Designing a minibinder against a VapC family toxin

The site on this type II toxin-antitoxin system VapC family toxin from Prosthecobacter sp. poses a mixed chemical problem. Its helices set leucines and valines among amides and charged groups, so a binder must cover greasy patches without stranding polar neighbours. All structures and effects here come from computation, and none from experiment.

Target sequence: MRVFLDTNILLDVLEQRAPHDADSLNVLQCCGTRGHQVFMAWHSLANVFYIYGLKAGEATARKALQELLQVVTIATVGHEQALRAFTLGFTDLEDALQTVSAESCSAQCIITRNGPDFAASPVPVLTPVEFLLQYP

Starting binder: SEEEEEEEMEKEAKKVVKEMVKENPGDPVILLRIFVALWKMGVNYKIFEKMRKLAKKLLKEYKESQ

Computed backbone of the complex, before any changes:
Amino acid sequence: MRVFLDTNILLDVLEQRAPHDADSLNVLQCCGTRGHQVFMAWHSLANVFYIYGLKAGEATARKALQELLQVVTIATVGHEQALRAFTLGFTDLEDALQTVSAESCSAQCIITRNGPDFAASPVPVLTPVEFLLQYP
Amino acid sequence: SEEEEEEEMEKEAKKVVKEMVKENPGDPVILLRIFVALWKMGVNYKIFEKMRKLAKKLLKEYKESQ
């Protein structure tokens, strides 16, 4: 299946901090074992670099993102997807941008720890635990 | 058999983890690199868990030996 990761899931994987890192890492492991294709938003690269770079340093963040891109694919989006993001009724535009990115790669679900943030999503939304229960 | 294939995959995964830690123990992203290598091998969840524990153990031993 095709699975889209929210920015915070990517941060969980890179920071590897309890308590959230185990479930988020297990989602990515499950995808590897089952052969699911895993996607992220283009703009999540910048967000992850900024946030993770503050904690680990820019050189480490660059290396980590390069490694992550070997197993996570950037969803291809353009001008039309950006226009669509403004039509979805999200409070947070960044979440709308992630949602249209998930649509562009035909993701069957978005994985996030904060389901209410994606209430307006036309793509099904699952927490890491919900994903692991539904797709073991 | 599936048991024989799993045992062979586990042996290969263990070899990969040990080799990667030996060659680059000071790499700040070594655990992520090991995760990516195991991903590309297609190991099952059981092997992932064992190898993640092995990698952390070997890296701890390296740090204590410095």

The first mutant makes three swaps in binder helix 2: R to K at position 33, L to F at position 38 and W to F at position 39. R33 forms a salt bridge with target E67 near target K63, L38 has no steady contact, and W39 rests against target L28, C31, G32 and V71. The set is predicted to boost binding and becomes the working design. K33 loses the salt bridge, F38 makes a backbone hydrogen bond with target Q29, and F39 adds target V38 to the old contacts. The smaller ring may seat better, though no swap is isolated.

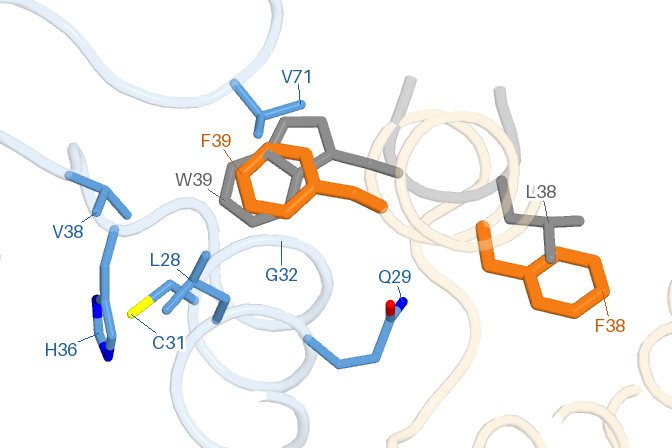
W to F at position 39 and L to F at position 38 near target L28, Q29 and V71, with old side chains gray, new ones orange and target residues blue. Throughout, dashed lines are the polar contacts of just the one model drawn; the text counts only contacts that most of the models share.

Next come L to K at position 32, F to D at position 35 and V to L at position 43. L32 touches target L14, A64 and E67; F35 covers target L25, L28 and Q29; and loop residue V43 makes backbone hydrogen bonds with target Q29 and T33. Predicted binding diminishes sharply, and no reliable bound arrangement emerges. Putting two charges against nonpolar surface is a plausible cause.

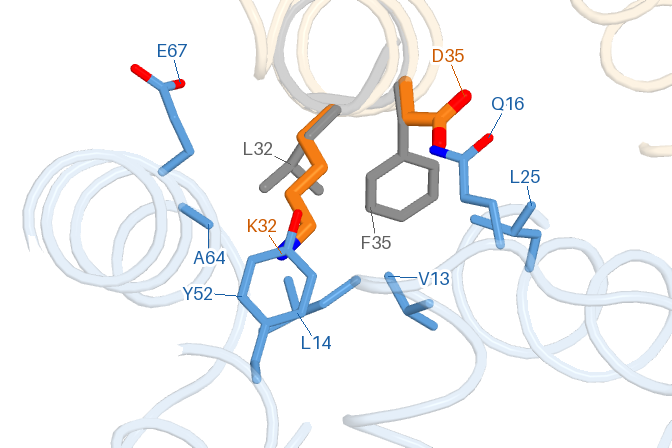
L to K at position 32 and F to D at position 35, overlaid on the earlier pose near target L14, L25 and E67.

In helix 3, F to A at position 48 removes a ring lying against target L25 and Q29. This is predicted to boost binding, and the swap is kept. A48 still touches target Q29, while binder K56 gains a hydrogen bond to the backbone of target Q16. Less bulk may let the helix settle more favorably.

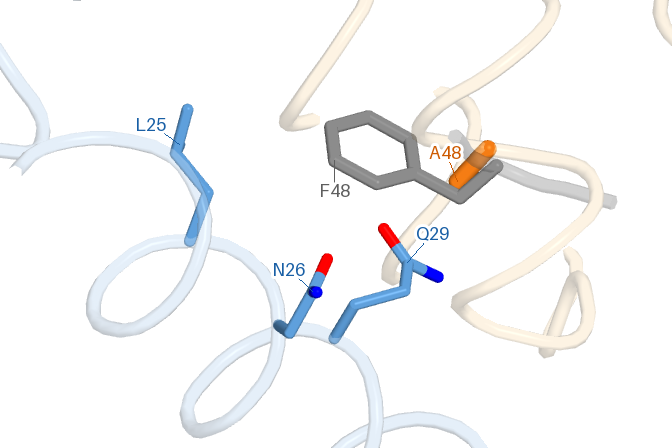
F to A at position 48, beside target L25, N26 and Q29.

Y to L at position 45 replaces a helix 3 ring that contacts target N26, Q29 and L132. Predicted binding holds level, so Y45 stays. Leucine trades target L132 for C30, and binder K56 loses its links to target Q16 and D21 while binder F39 reaches target V38. These shifts may offset each other.

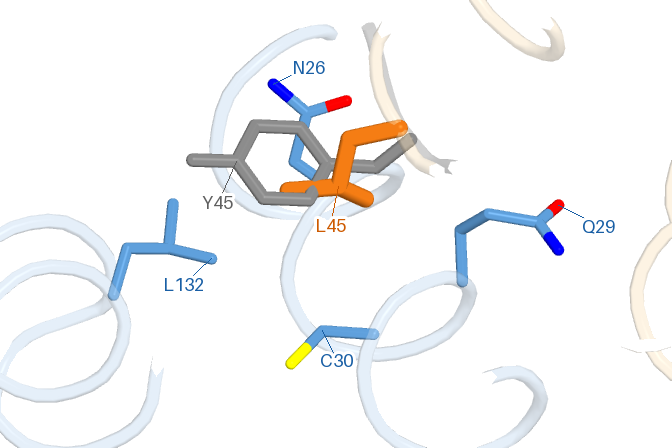
Y to L at position 45, with target N26, Q29, C30 and L132.

E to R at position 12 reverses a helix 1 charge with no lasting target contact. The modelled binding is essentially unchanged, and E12 remains. Arginine finds no partner either, probably because it lies outside the interface.

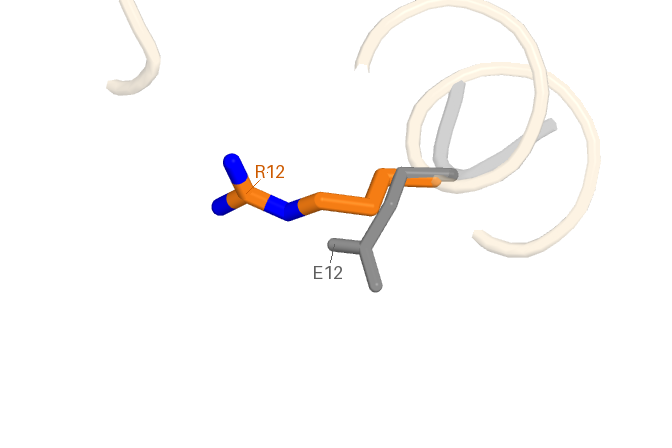
E to R at position 12, with no target residue near enough to draw.

Another mutant combines L to V at position 31, K to F at position 33 and V to Q at position 43. L31 has a backbone hydrogen bond with target Q16, as V43 does with target Q29 and T33, while K33 lies against target E67 near K63. The combination is predicted to diminish binding greatly. The binder cannot be placed with confidence, so contacts cannot identify the cause.

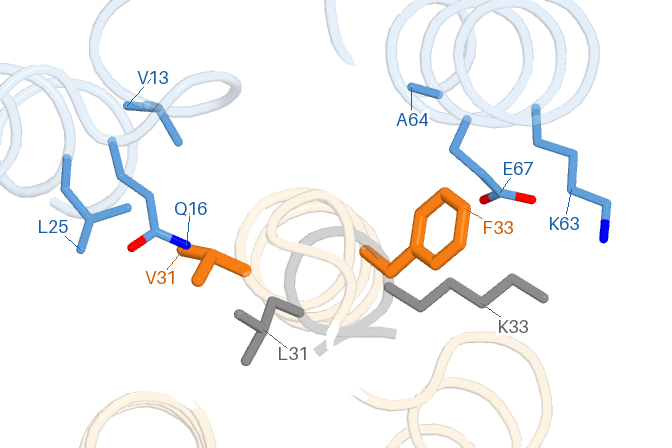
K to F at position 33 and L to V at position 31, near target Q16, K63 and E67.

K to R at position 33 restores the starting residue where lysine meets target E67. It makes no appreciable difference to predicted binding, and K33 stays. Arginine also leans on target E67, suggesting that either long, basic side chain serves.

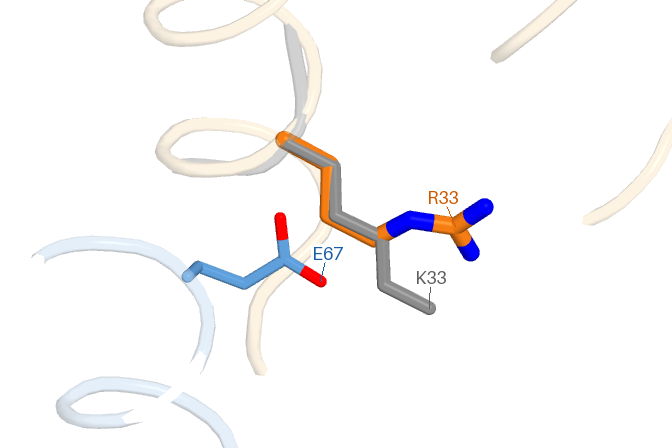
K to R at position 33, beside target E67.

E to K at position 49 changes a helix 3 residue hydrogen-bonded to target N26. The swap is predicted to diminish binding and is dropped. Lysine makes no steady contact, likely because it cannot accept a hydrogen bond from the amide as glutamate can.

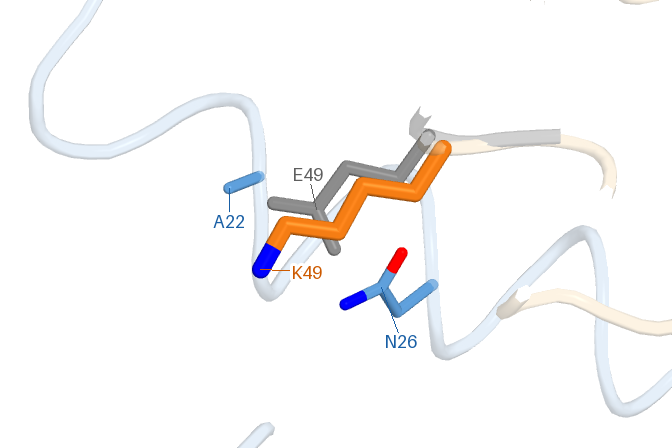
E to K at position 49, near target A22 and N26.

V to E at position 36 comes with F to L at position 38 and G to Y at position 42. V36 sits against target E67, Q70 and V71, F38 has its backbone bond with target Q29, and loop residue G42 grazes target Q29, G32 and T33. Computed binding diminishes steeply, leaving no dependable pose. An acid beside target E67 could be repelled, and tyrosine could crowd the loop.

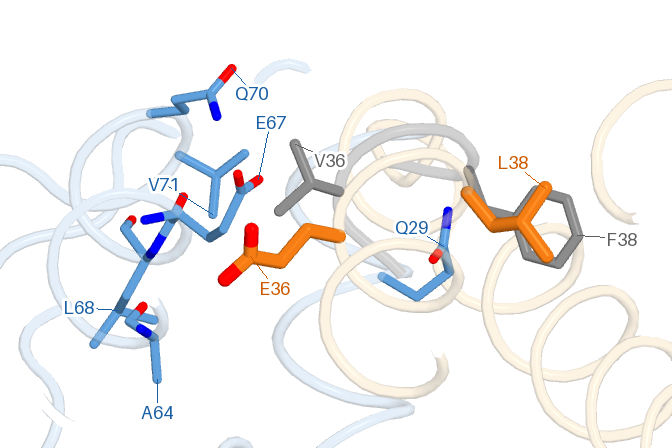
V to E at position 36 and F to L at position 38, overlaid on the earlier pose near target Q29, E67 and V71.

The next mutant carries F to A at position 35, F to L at position 38 and N to D at position 44. F35 covers target L25, L28 and Q29, F38 bonds to that glutamine, and loop residue N44 brushes target Q29 and T33. Together they are predicted to boost binding, and all three enter the working design. A35 and D44 make only glancing contact, and L38 keeps the backbone bond. New backbone hydrogen bonds join binder F39 to target Q29 and binder G42 to target T33. Reduced bulk may let helix 2 approach more closely, but the credit belongs to the set.

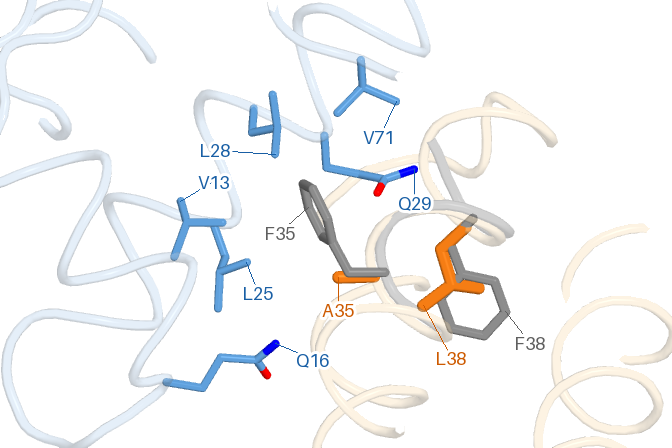
F to A at position 35 and F to L at position 38, near target L25, L28 and Q29.

P to L at position 28, L to F at position 32 and Y to W at position 45 enlarge three side chains. Loop residue P28 touches target T60; L32 meets target L14, A64 and E67; and Y45 meets target N26, Q29 and L132. Binding is predicted to diminish. F32 reaches target V13 and L68, and W45 adds target C30, but binder V36 loses target Q70 and V71, and binder F39 loses target C31. The added bulk may lever helix 2 away.

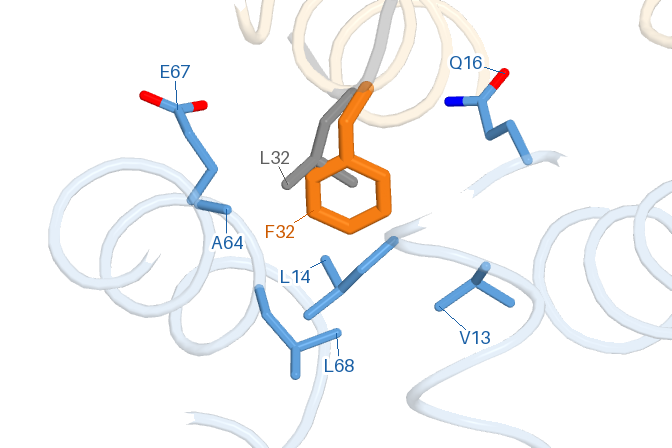
L to F at position 32, among target V13, L14, E67 and L68.

P to I at position 28 and L to F at position 32 revisit two of those contacts, joined by F to D at position 39, where the ring covers target L28, C31, G32 and V71. This mutant is predicted to diminish binding severely and has no trustworthy pose. Burying a carboxylate in place of the ring is a likely contributor.

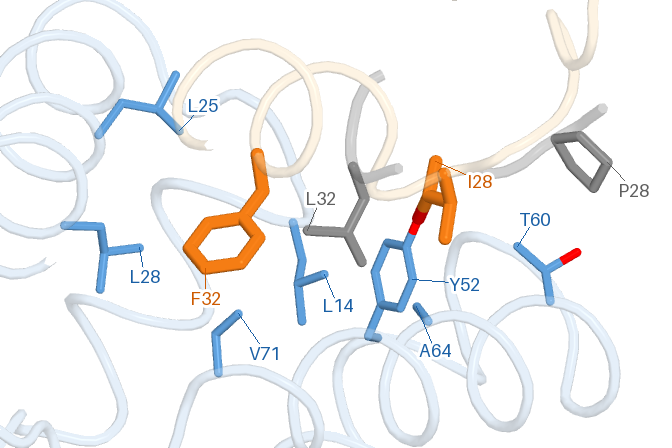
L to F at position 32 and P to I at position 28, near target L14, T60 and A64.

K to E at position 33, A to V at position 35 and V to A at position 43 follow. K33 touches target E67, A35 skims target Q16, L25 and Q29, and V43 bonds with target Q29 and T33. Predicted binding scarcely moves, and the working design stands. E33 sits near the like charge of target E67, and V35 contacts target L25. A43 keeps both backbone bonds, which apparently do not require valine.

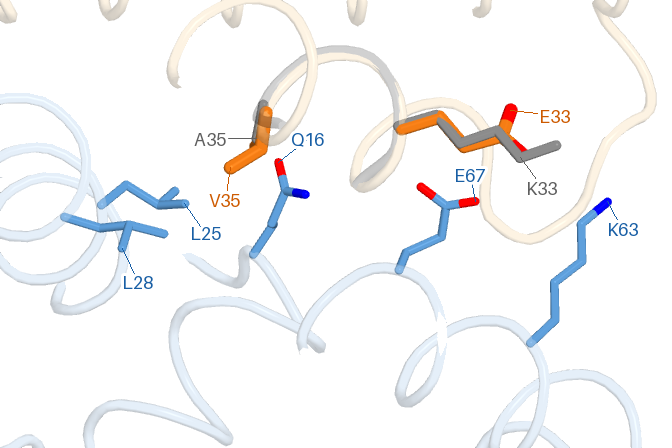
A to V at position 35 and K to E at position 33, near target L25, K63 and E67.

P to T at position 28 alters the loop contact with target T60. Binding is expected to stay much the same, so proline remains. Threonine adds a hydrogen bond to target T60, perhaps only replacing one with water.

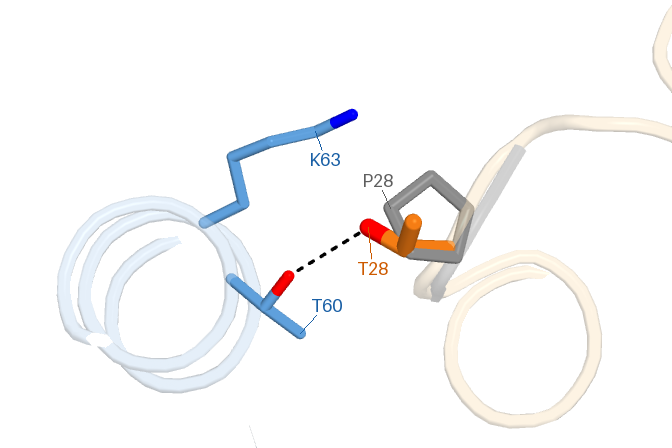
P to T at position 28, beside target T60 and K63.

L to K at position 38 changes a residue whose only steady contact is the backbone bond with target Q29. The swap is predicted to diminish binding strongly. That bond survives, although hydrogen bonds from binder G42 to target T33 and binder R52 to target N26 disappear, and R52 pairs with target D21. The contacts hardly explain so large an effect; a nonpolar side chain here may support the binder's own fold.

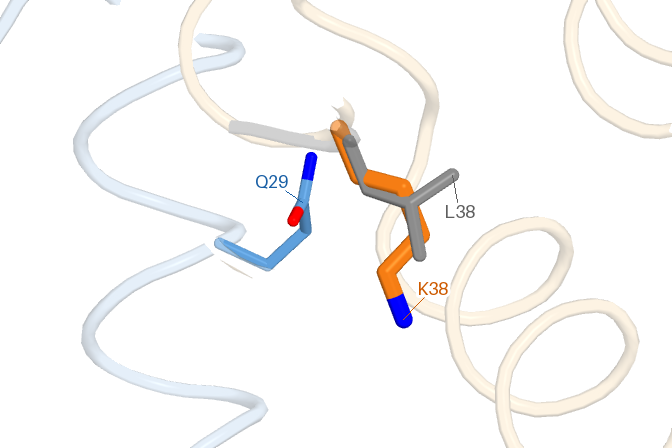
L to K at position 38, beside target Q29.

R to N at position 52 shortens a helix 3 residue that touches target L25 and hydrogen-bonds to target N26. Predicted binding is about equal, and R52 stays. Asparagine keeps only the leucine contact, suggesting that the hydrogen bond is dispensable.

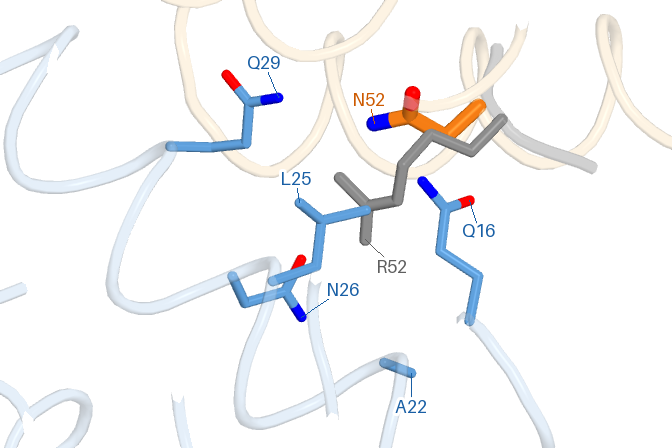
R to N at position 52, near target L25 and N26.

R to S at position 52 cuts the same side chain further back from target L25 and N26. Again the prediction is level, and the swap is not kept. Serine only grazes target L25, though new contacts elsewhere, such as binder K40 with target V71, may compensate.

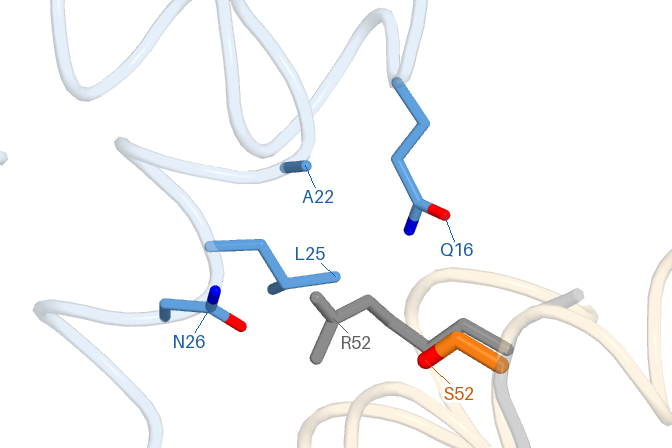
R to S at position 52, near target L25 and N26.

A to E at position 48, E to R at position 49 and R to L at position 52 rework the helix 3 face that meets target L25, N26 and Q29. Modelled binding diminishes greatly. E48 still touches target Q29, but both hydrogen bonds to target N26 vanish, and binder K56 loses target Q16 and D21. Given the single swaps, losing E49 probably matters more than losing R52.

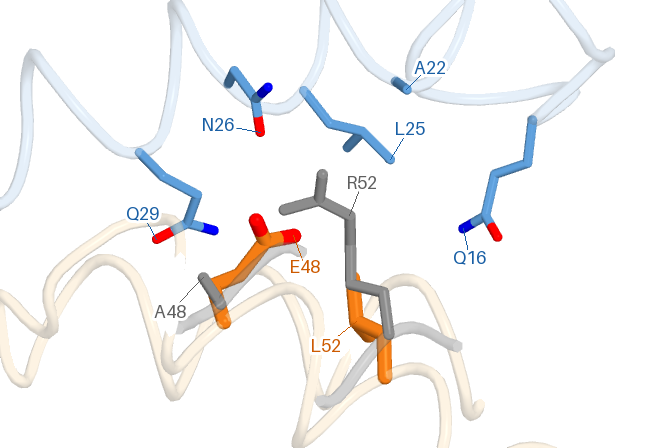
R to L at position 52 and A to E at position 48, near target L25, N26 and Q29.

K to N at position 33, Y to E at position 45 and E to D at position 49 are tried together. K33 touches target E67, Y45 covers target N26, Q29 and L132, and E49 bonds to target N26. They are predicted to diminish binding by a wide margin. N33 keeps its contact, but E45 loses target L132 and D49 hardly reaches target N26. The missing ring and shorter acid may both contribute.

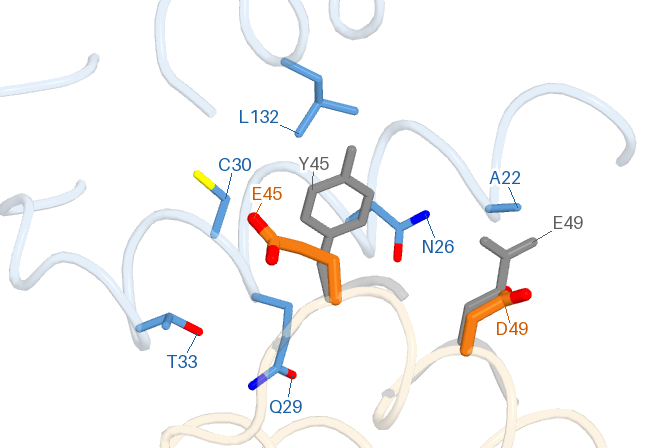
Y to E at position 45 and E to D at position 49, near target N26, Q29 and L132.

The best design overall is the working design carrying K33, A35, F39, D44 and A48, with position 38 back at leucine. It is predicted to bind far better than the start, with a confidently modelled interface.

Final binder: SEEEEEEEMEKEAKKVVKEMVKENPGDPVILLKIAVALFKMGVDYKIAEKMRKLAKKLLKEYKESQ

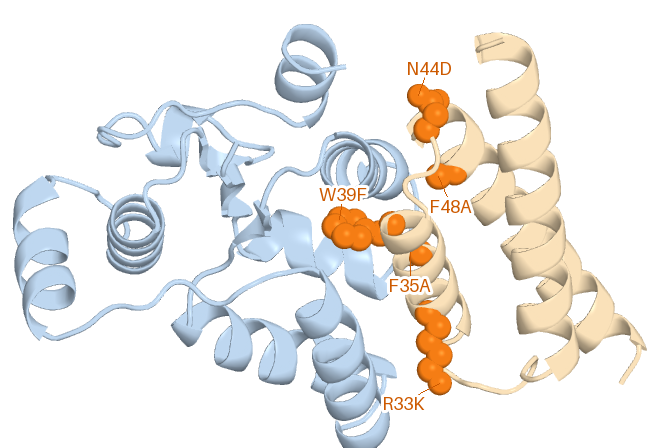
The whole final complex, with the target pale blue, the binder pale orange and side chains that differ from the start as orange spheres.

The predictions favor a binder whose helix 2 lays moderately sized nonpolar groups on the target: L32 against target L14 and A64, V36 against target V71, and F39 against target L28 and C31. Small residues suit positions 35 and 48, though only the gain at 48 is isolated. Backbone hydrogen bonds with target Q29 and T33 line this patch, and position 49 favors a glutamate that reaches target N26. Position 38 prefers a nonpolar side chain, position 45 accepts tyrosine or leucine, and positions 12, 28, 33 and 52 allow some variation. The predictions argue against lysine at 38 or 49 and, less certainly because those swaps come in groups, against extra bulk at 32 or charges at 32, 35, 36, 39 and 45.